Side-chain swaps in a nanobody modelled against an MmcQ/YjbR family protein

The target is an MmcQ/YjbR family DNA-binding protein from Nakamurella leprariae, possibly a single domain of it. The site is a largely helical surface where leucines lie among acidic side chains. All structures and outcomes here are computed, and none has been checked by experiment.

Target sequence: MHATAARRATELLDVTRSFPFGPDTEAFKVRERIFLMTGRLTGSPILTMKCDPLQGESLRAELAVITPGHHMNKRHWISVAAGPGVTAELIDELVTDAYLLVVGALPRARRPALPDELARLVRRPGS

Starting nanobody: QVQLQESGGGLVQAGGSLRLSCAASGNIFSLSRSGWYRQAPGKEREFVAAISSSGRTGYADSVKGRFTISRDNAKNTVYLQMNSLKPEDTAVYYCASGLGYYWGQGTQVTVSS

In silico complex, binder last:
Amino acid sequence: MHATAARRATELLDVTRSFPFGPDTEAFKVRERIFLMTGRLTGSPILTMKCDPLQGESLRAELAVITPGHHMNKRHWISVAAGPGVTAELIDELVTDAYLLVVGALPRARRPALPDELARLVRRPGS
Amino acid sequence: QVQLQESGGGLVQAGGSLRLSCAASGNIFSLSRSGWYRQAPGKEREFVAAISSSGRTGYADSVKGRFTISRDNAKNTVYLQMNSLKPEDTAVYYCASGLGYYWGQGTQVTVSS
């Protein structure tokens, strides 16, 4: 689960990695803003990432292993435990979404130069 | 810049069916999670159904077994088939995609008893 999330995150443009909370929690950032953390809860692997509040609501209704973000703003973050339905494809989707949410919140001048497919998913100011 | 447009709402008697459509002006549904949300007067907007970029579906408990979400990537369109409609399904139905950044204007669904 962690290796899949880290692989996807590092495929994205301008991602940096660090351990701001100690060696057991890795943070992934774009333009110094965290979009993904890999960690453990009671010894079990957990992912915590940025999420749109309504998309988070739909994900939690769909998958019991998805909960409000552990140690983060509960409206804008989700946590993913290992379990049924947590596929590499789902992890790739959620990590990509988290990255794009943070990028979309940046001023236009600070945004990474995204490929066209990803650029379509990012909020456009004033549109 | 993607625009979403809902259609297919209207007035229907309880037990009836409607099919909602959400057409996108560009290729977005194969790239992001999309879905339907609804808002009844005096209530908060609530989740109805979602479909992932890979086609995985999820439903609110209140609509499971009655509503079906589907997607036609060639037409850039997401559908909501609503069967066995109840008066409590009365709401404005919104299509959303692009990580919650793109919303349609909404289509009214009214279910009479």

Residues are numbered sequentially along each chain, not by an antibody scheme. Each round makes two swaps in the parent, the best binder so far, so an outcome belongs to the pair and its explanation is an inference.

1. Swapping p.Tyr59Phe in CDR2 and p.Leu99Asp in CDR3 ranks far lower. No reliable pose emerges. In the parent, Tyr59 only grazes target Ala61, whereas Leu99 rests against target Asp97, Leu100 and Leu101. Aspartate would remove that nonpolar contact and put one acid beside another, making it the likelier cause.

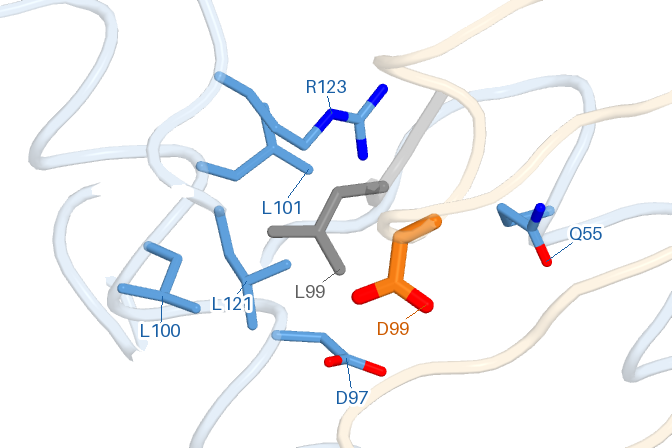
Binder p.Leu99Asp with target Asp97, Leu100 and Leu101; close-ups show the old side chain in gray, the new in orange and target residues in blue. These views use one predicted model apiece and draw its polar contacts as dashes; the text goes by what most predictions agree on, which may be fewer bonds.

2. With p.Ser53Asp in CDR2 and p.Gly98Ala in CDR3, the nanobody is less likely to bind, by the model. Ala98 turns a faint contact with target Leu121 into a closer one. However, Asp53 brings negative charge near target Glu93, which serine merely brushed, and binder Ser54 stops leaning on target Glu89. Repulsion may outweigh the added packing.

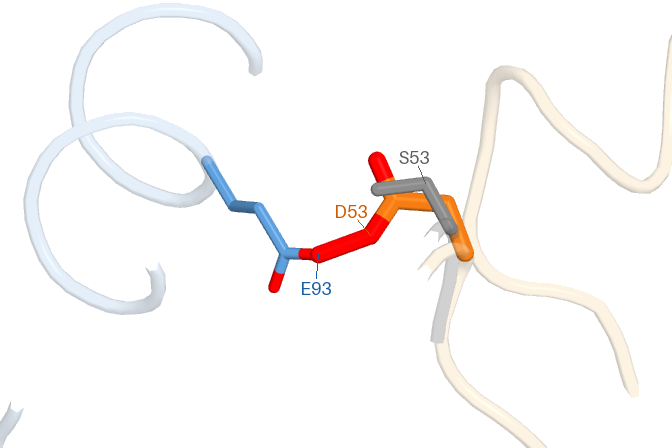
Binder p.Ser53Asp with target Glu93.

3. The CDR3 pair p.Tyr101Trp and p.Tyr102Glu is predicted to destabilize the complex. Tyr101 lies against target Leu101 and Arg123 and hydrogen-bonds to the former's backbone, but tryptophan only skims Arg123. Glu102 trades a hydrogen bond with the target Arg120 backbone for a salt bridge with Arg123, which apparently does not compensate.

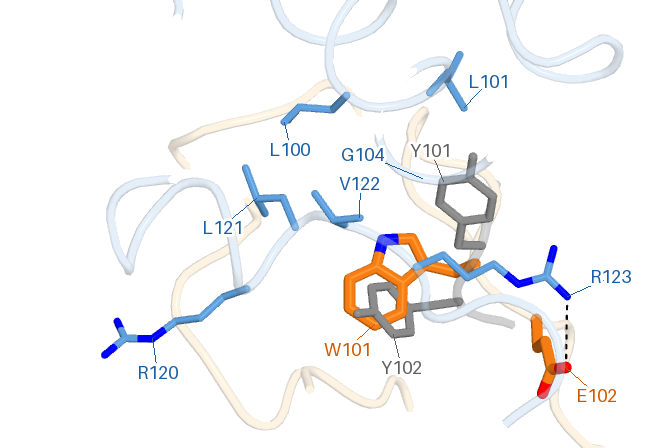
Binder p.Tyr101Trp and p.Tyr102Glu with target Leu101, Arg120 and Arg123.

4. Combining p.Tyr59Val with p.Tyr101Asp ranks lower. Position 59 stays marginal at target Ala61. Asp101 touches target Arg123 and hydrogen-bonds to its backbone but gives up target Leu101, while binder Arg56 loses its salt bridge with target Glu93. Either loss could matter.

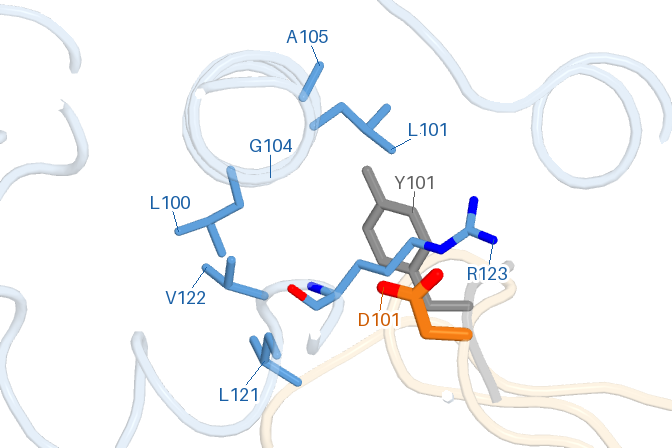
Binder p.Tyr101Asp with target Leu101 and Arg123.

5. By the model, p.Leu31Ala in CDR1 with p.Arg56Gln in CDR2 makes binding less likely. Leu31 sits against target Glu117 and Leu121, whereas alanine hardly reaches the surface. Neutral Gln56 forfeits arginine's salt bridges with target Glu62 and Glu93 and finds no lasting partner. Binder Arg33 and Tyr37 also lose hydrogen bonds, suggesting wider loosening.

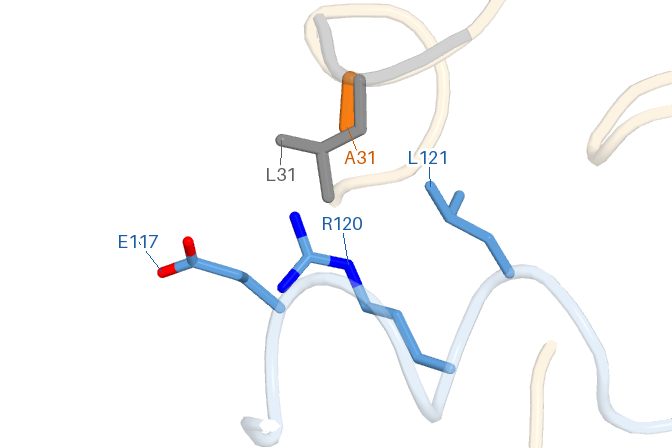
Binder p.Leu31Ala with target Glu117, Arg120 and Leu121.

6. The swaps p.Thr57Arg in CDR2 and p.Leu99Lys are predicted to destabilize the complex greatly. The model cannot place this variant with confidence. Thr57 is peripheral, just reaching target Glu62. Although lysine might complement target Asp97, its charged tip seems a poor replacement for leucine beside the target's leucines.

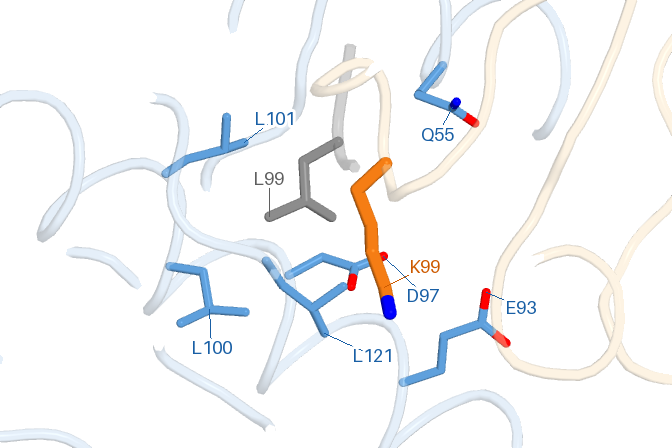
Binder p.Leu99Lys with target Asp97, Leu100 and Leu101.

7. Pairing p.Arg56Glu with p.Leu99Lys ranks far lower. Again the pose is uncertain. Besides removing the leucine contact, this variant puts an acid where arginine paired with target Glu62 and Glu93, plausibly turning attraction into repulsion.

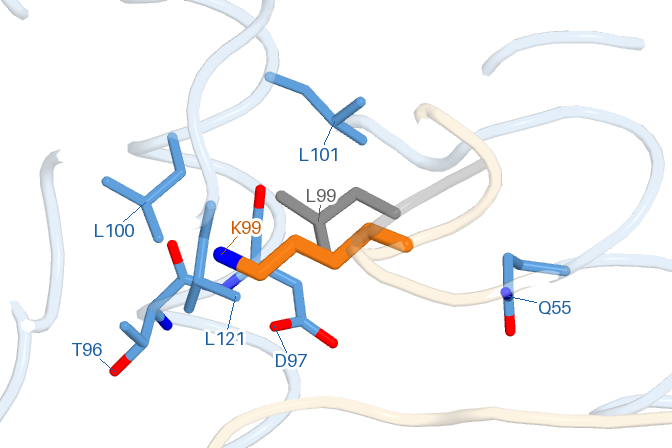
Binder p.Leu99Lys, laid onto the parent's pose, with target Asp97, Leu100 and Leu101.

8. A nanobody with p.Ser53Tyr and p.Gly58Arg, both in CDR2, is less likely to bind, by the model. Both positions gain contact: Tyr53 meets target Glu89 and Glu93, and Arg58 forms a salt bridge with target Glu62. Yet the pose shifts, separating binder Ile28 from target Leu121 and binder Leu31 from target Glu117. The added bulk may displace more than it contributes.

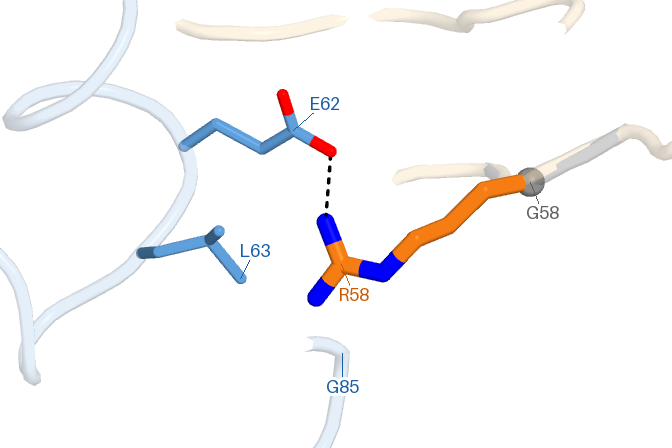
Binder p.Gly58Arg with target Glu62, Leu63 and Gly85, the parent laid onto the new pose.

9. Together, p.Ser53Leu and p.Tyr101Lys rank far lower. No dependable pose results. Leucine would bring a nonpolar group toward target Glu93, and lysine removes the ring lying against target Leu101 and Arg123. Their separate effects cannot be resolved.

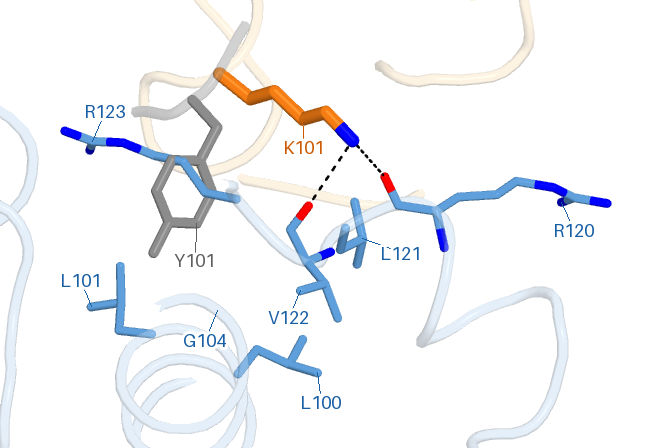
Binder p.Tyr101Lys with target Leu101, Leu121 and Arg123.

10. With p.Ser53Phe and p.Tyr102Met, the rank is about unchanged. Phe53 settles against target Glu89 and Glu93, and binder Arg33 gains hydrogen bonds. Met102 loses tyrosine's bond to the target Arg120 backbone, and binder Arg56 loses its salt bridge with Glu93. Gains and losses seem to cancel, and the parent is retained.

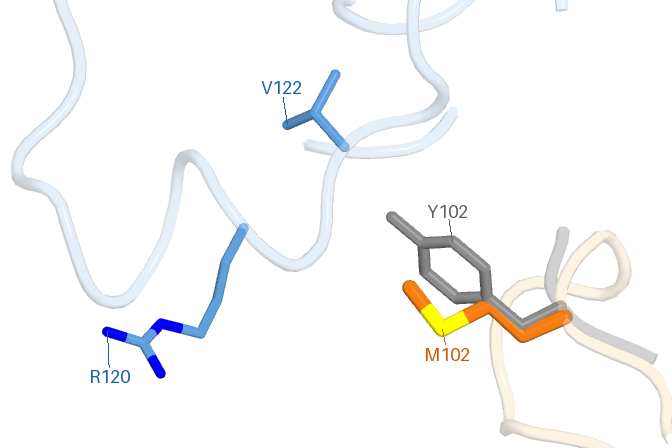
Binder p.Tyr102Met with target Arg120 and Val122.

11. The model predicts that p.Leu99Ser with p.Tyr101Lys destabilizes the complex. Ser99 hydrogen-bonds to target Asp97 but abandons target Leu100 and Leu101. Lys101 also leaves Leu101, lying along target Leu121, Val122 and Arg123 without a salt bridge. One polar bond appears insufficient to replace the nonpolar packing.

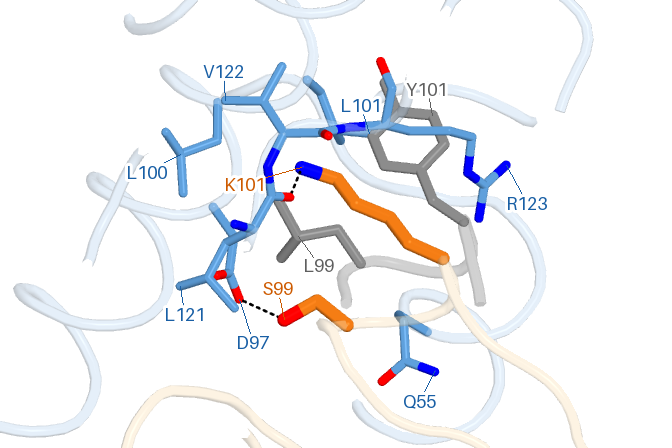
Binder p.Leu99Ser and p.Tyr101Lys with target Asp97, Leu100, Leu101, Leu121 and Arg123.

12. Introducing p.Arg33Lys in CDR1 with p.Gly58Arg makes binding far less likely, by the model. No trustworthy pose is found. Arg33 touches target Gln55 and Leu59, hydrogen-bonds to target Ser58 and pairs with target Glu62. Lysine keeps the charge but lacks the branched guanidinium group that can serve several partners. Arg58, also present in round 8, may add to the cost.

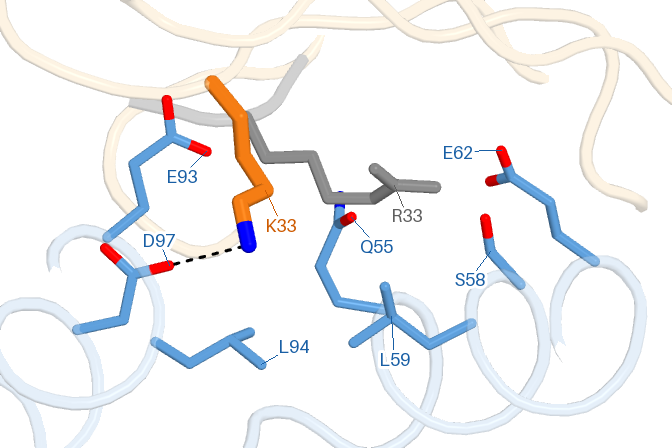
Binder p.Arg33Lys with target Gln55, Ser58, Leu59 and Glu62.

13. The combination of p.Phe29Ser in CDR1 and p.Tyr101Arg ranks higher. Neither residue at position 29 holds a stable target contact. Arg101 leaves tyrosine's partners to form a salt bridge with target Asp97 and lie against target Leu121. The pose shifts: binder Ile28 and Leu31 release Leu121, while binder Ser32 and Leu99 engage target Glu93. Since both Lys101 variants fared poorly, arginine's reach and shape may matter beyond its charge, though an indirect effect of Ser29 remains possible. This variant becomes the parent.

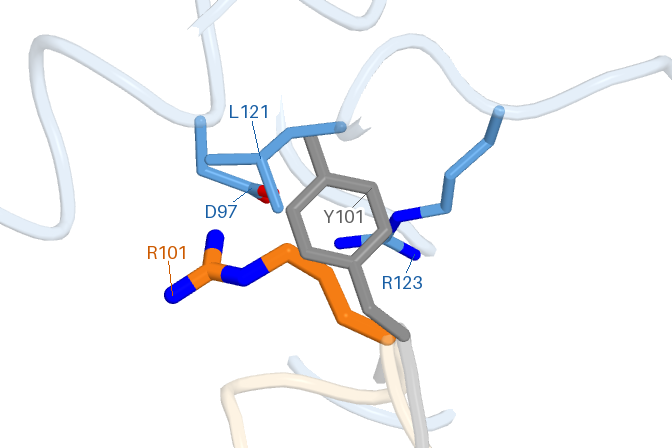
Binder p.Tyr101Arg with target Asp97, Leu121 and Arg123, the earlier binder laid onto the new pose.

14. Adding p.Gly58Ser and, in CDR3, p.Gly100Thr ranks lower. Both glycines scarcely touch the target. Binder Ser58 now meets target Ala61 and Glu62, and Thr100 contacts target Gln55 and hydrogen-bonds to target Arg123. Binder Tyr37 loses its hydrogen bond to Gln55, but the contacts, mostly gains, do not readily explain the decline.

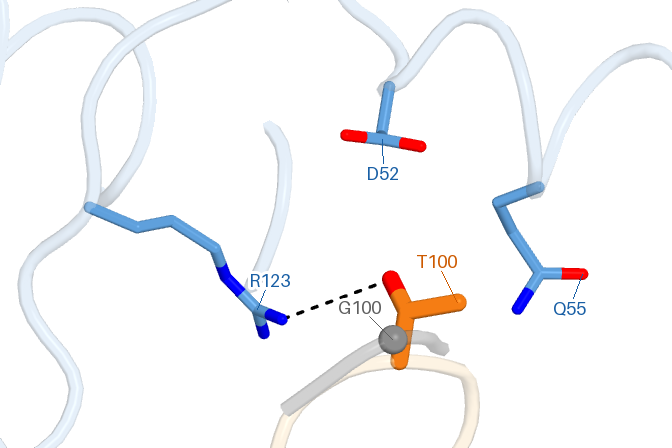
Binder p.Gly100Thr with target Asp52, Gln55 and Arg123.

15. A large destabilization is predicted for p.Ser32Tyr in CDR1 with p.Gly100Arg. Tyr32 exchanges serine's hydrogen bond to target Glu93 for contact with target Leu90. Arg100 reaches target Asp52 and Gln55 and forms a salt bridge with target Asp97, but also approaches the like charge of target Arg124. The lost bond and the repulsion are both candidate causes.

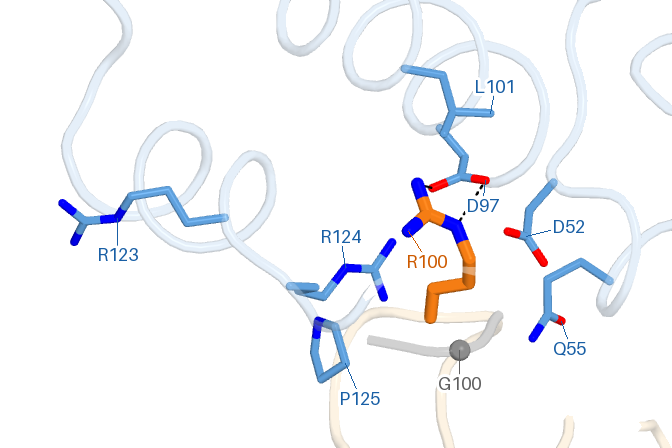
Binder p.Gly100Arg with target Asp52, Gln55, Asp97 and Arg124.

16. With p.Arg33His and p.Arg101Met, binding is less likely, by the model. His33 keeps contact with target Ser58 and Leu59 but offers target Glu62 a hydrogen bond in place of a salt bridge. Met101 touches target Thr96, Asp97 and Leu121 without pairing with the acid. Losing positive charge on this acidic surface probably outweighs the new hydrogen bonds elsewhere.

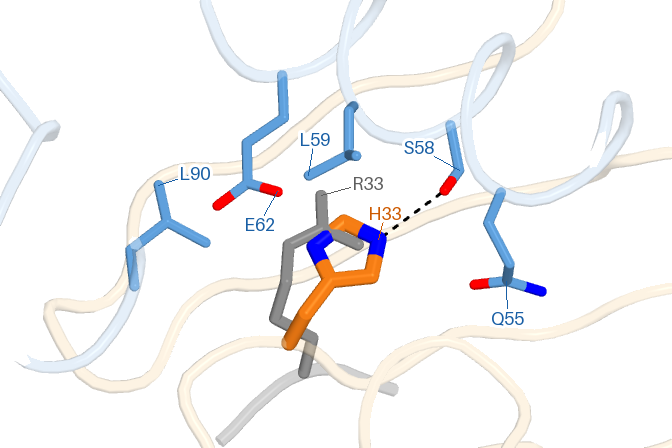
Binder p.Arg33His with target Ser58, Leu59 and Glu62.

17. The swaps p.Ser32Lys and p.Gly100Arg are predicted to stabilize the complex. Lys32 replaces serine's hydrogen bond to target Glu93 with a salt bridge. Arg100 fills the space glycine left among target Asp52, Gln55, Asp97 and Leu101, pairing with Asp97 without the close approach to target Arg124. This variant differs from that of round 15 only at position 32, so lysine is strongly favored over tyrosine there, although Arg100's own contribution is not isolated. Both swaps are kept.

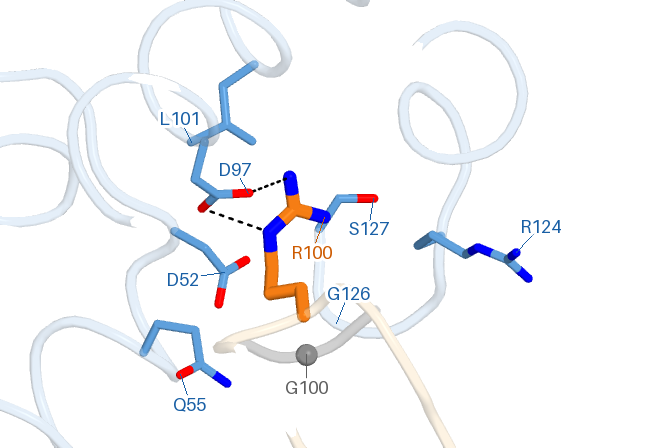
Binder p.Gly100Arg with target Asp52, Gln55, Asp97, Leu101 and Arg124.

The best design overall comes from round 17 and carries p.Phe29Ser, p.Ser32Lys, p.Gly100Arg and p.Tyr101Arg. It ranks far higher than the starting nanobody, and its interface is predicted with confidence.

Final nanobody: QVQLQESGGGLVQAGGSLRLSCAASGNISSLKRSGWYRQAPGKEREFVAAISSSGRTGYADSVKGRFTISRDNAKNTVYLQMNSLKPEDTAVYYCASGLRRYWGQGTQVTVSS

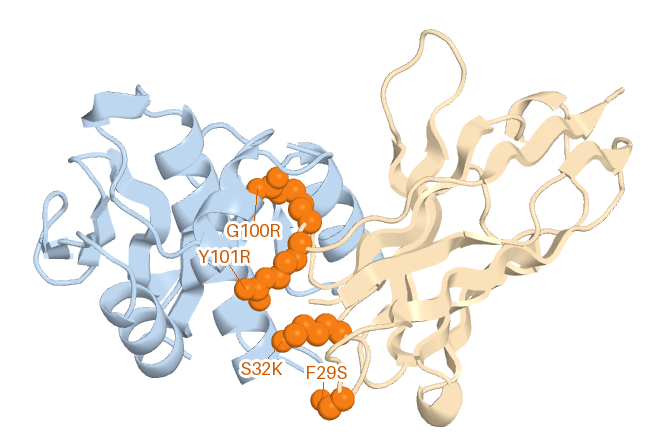
The whole final complex, with the target pale blue, the binder pale orange and side chains that differ from the start as orange spheres.

On this target, the predictions favor long, positively charged side chains facing the acids: binder Lys32 at target Glu93, Arg33 at Glu62 and Arg100 at Asp97. Binder Arg56 and Arg101 are also worth keeping, although in the final model they supply packing rather than salt bridges, the former against target Glu62, Leu63 and Pro84, the latter against target Leu121. Binder position 99 favors leucine, finally seated against target Glu93, Leu94 and Asp97; every variant with a polar or charged residue there ranks lower. In the binder framework, Tyr37 and Arg45 cover target Leu54, Tyr37 hydrogen-bonds to target Gln55 and Ser58, and Phe47 lies over target Glu57, Ser58 and Ala61.

With the caveat that swaps come in pairs, the predictions disfavor acids at binder positions 53, 56 and 99, tyrosine at 32, and replacing Arg33 or enlarging Gly58. Neither added positive charge nor extra contact is enough alone; the favored side chains reach a target acid while leaving the neighboring packing well served.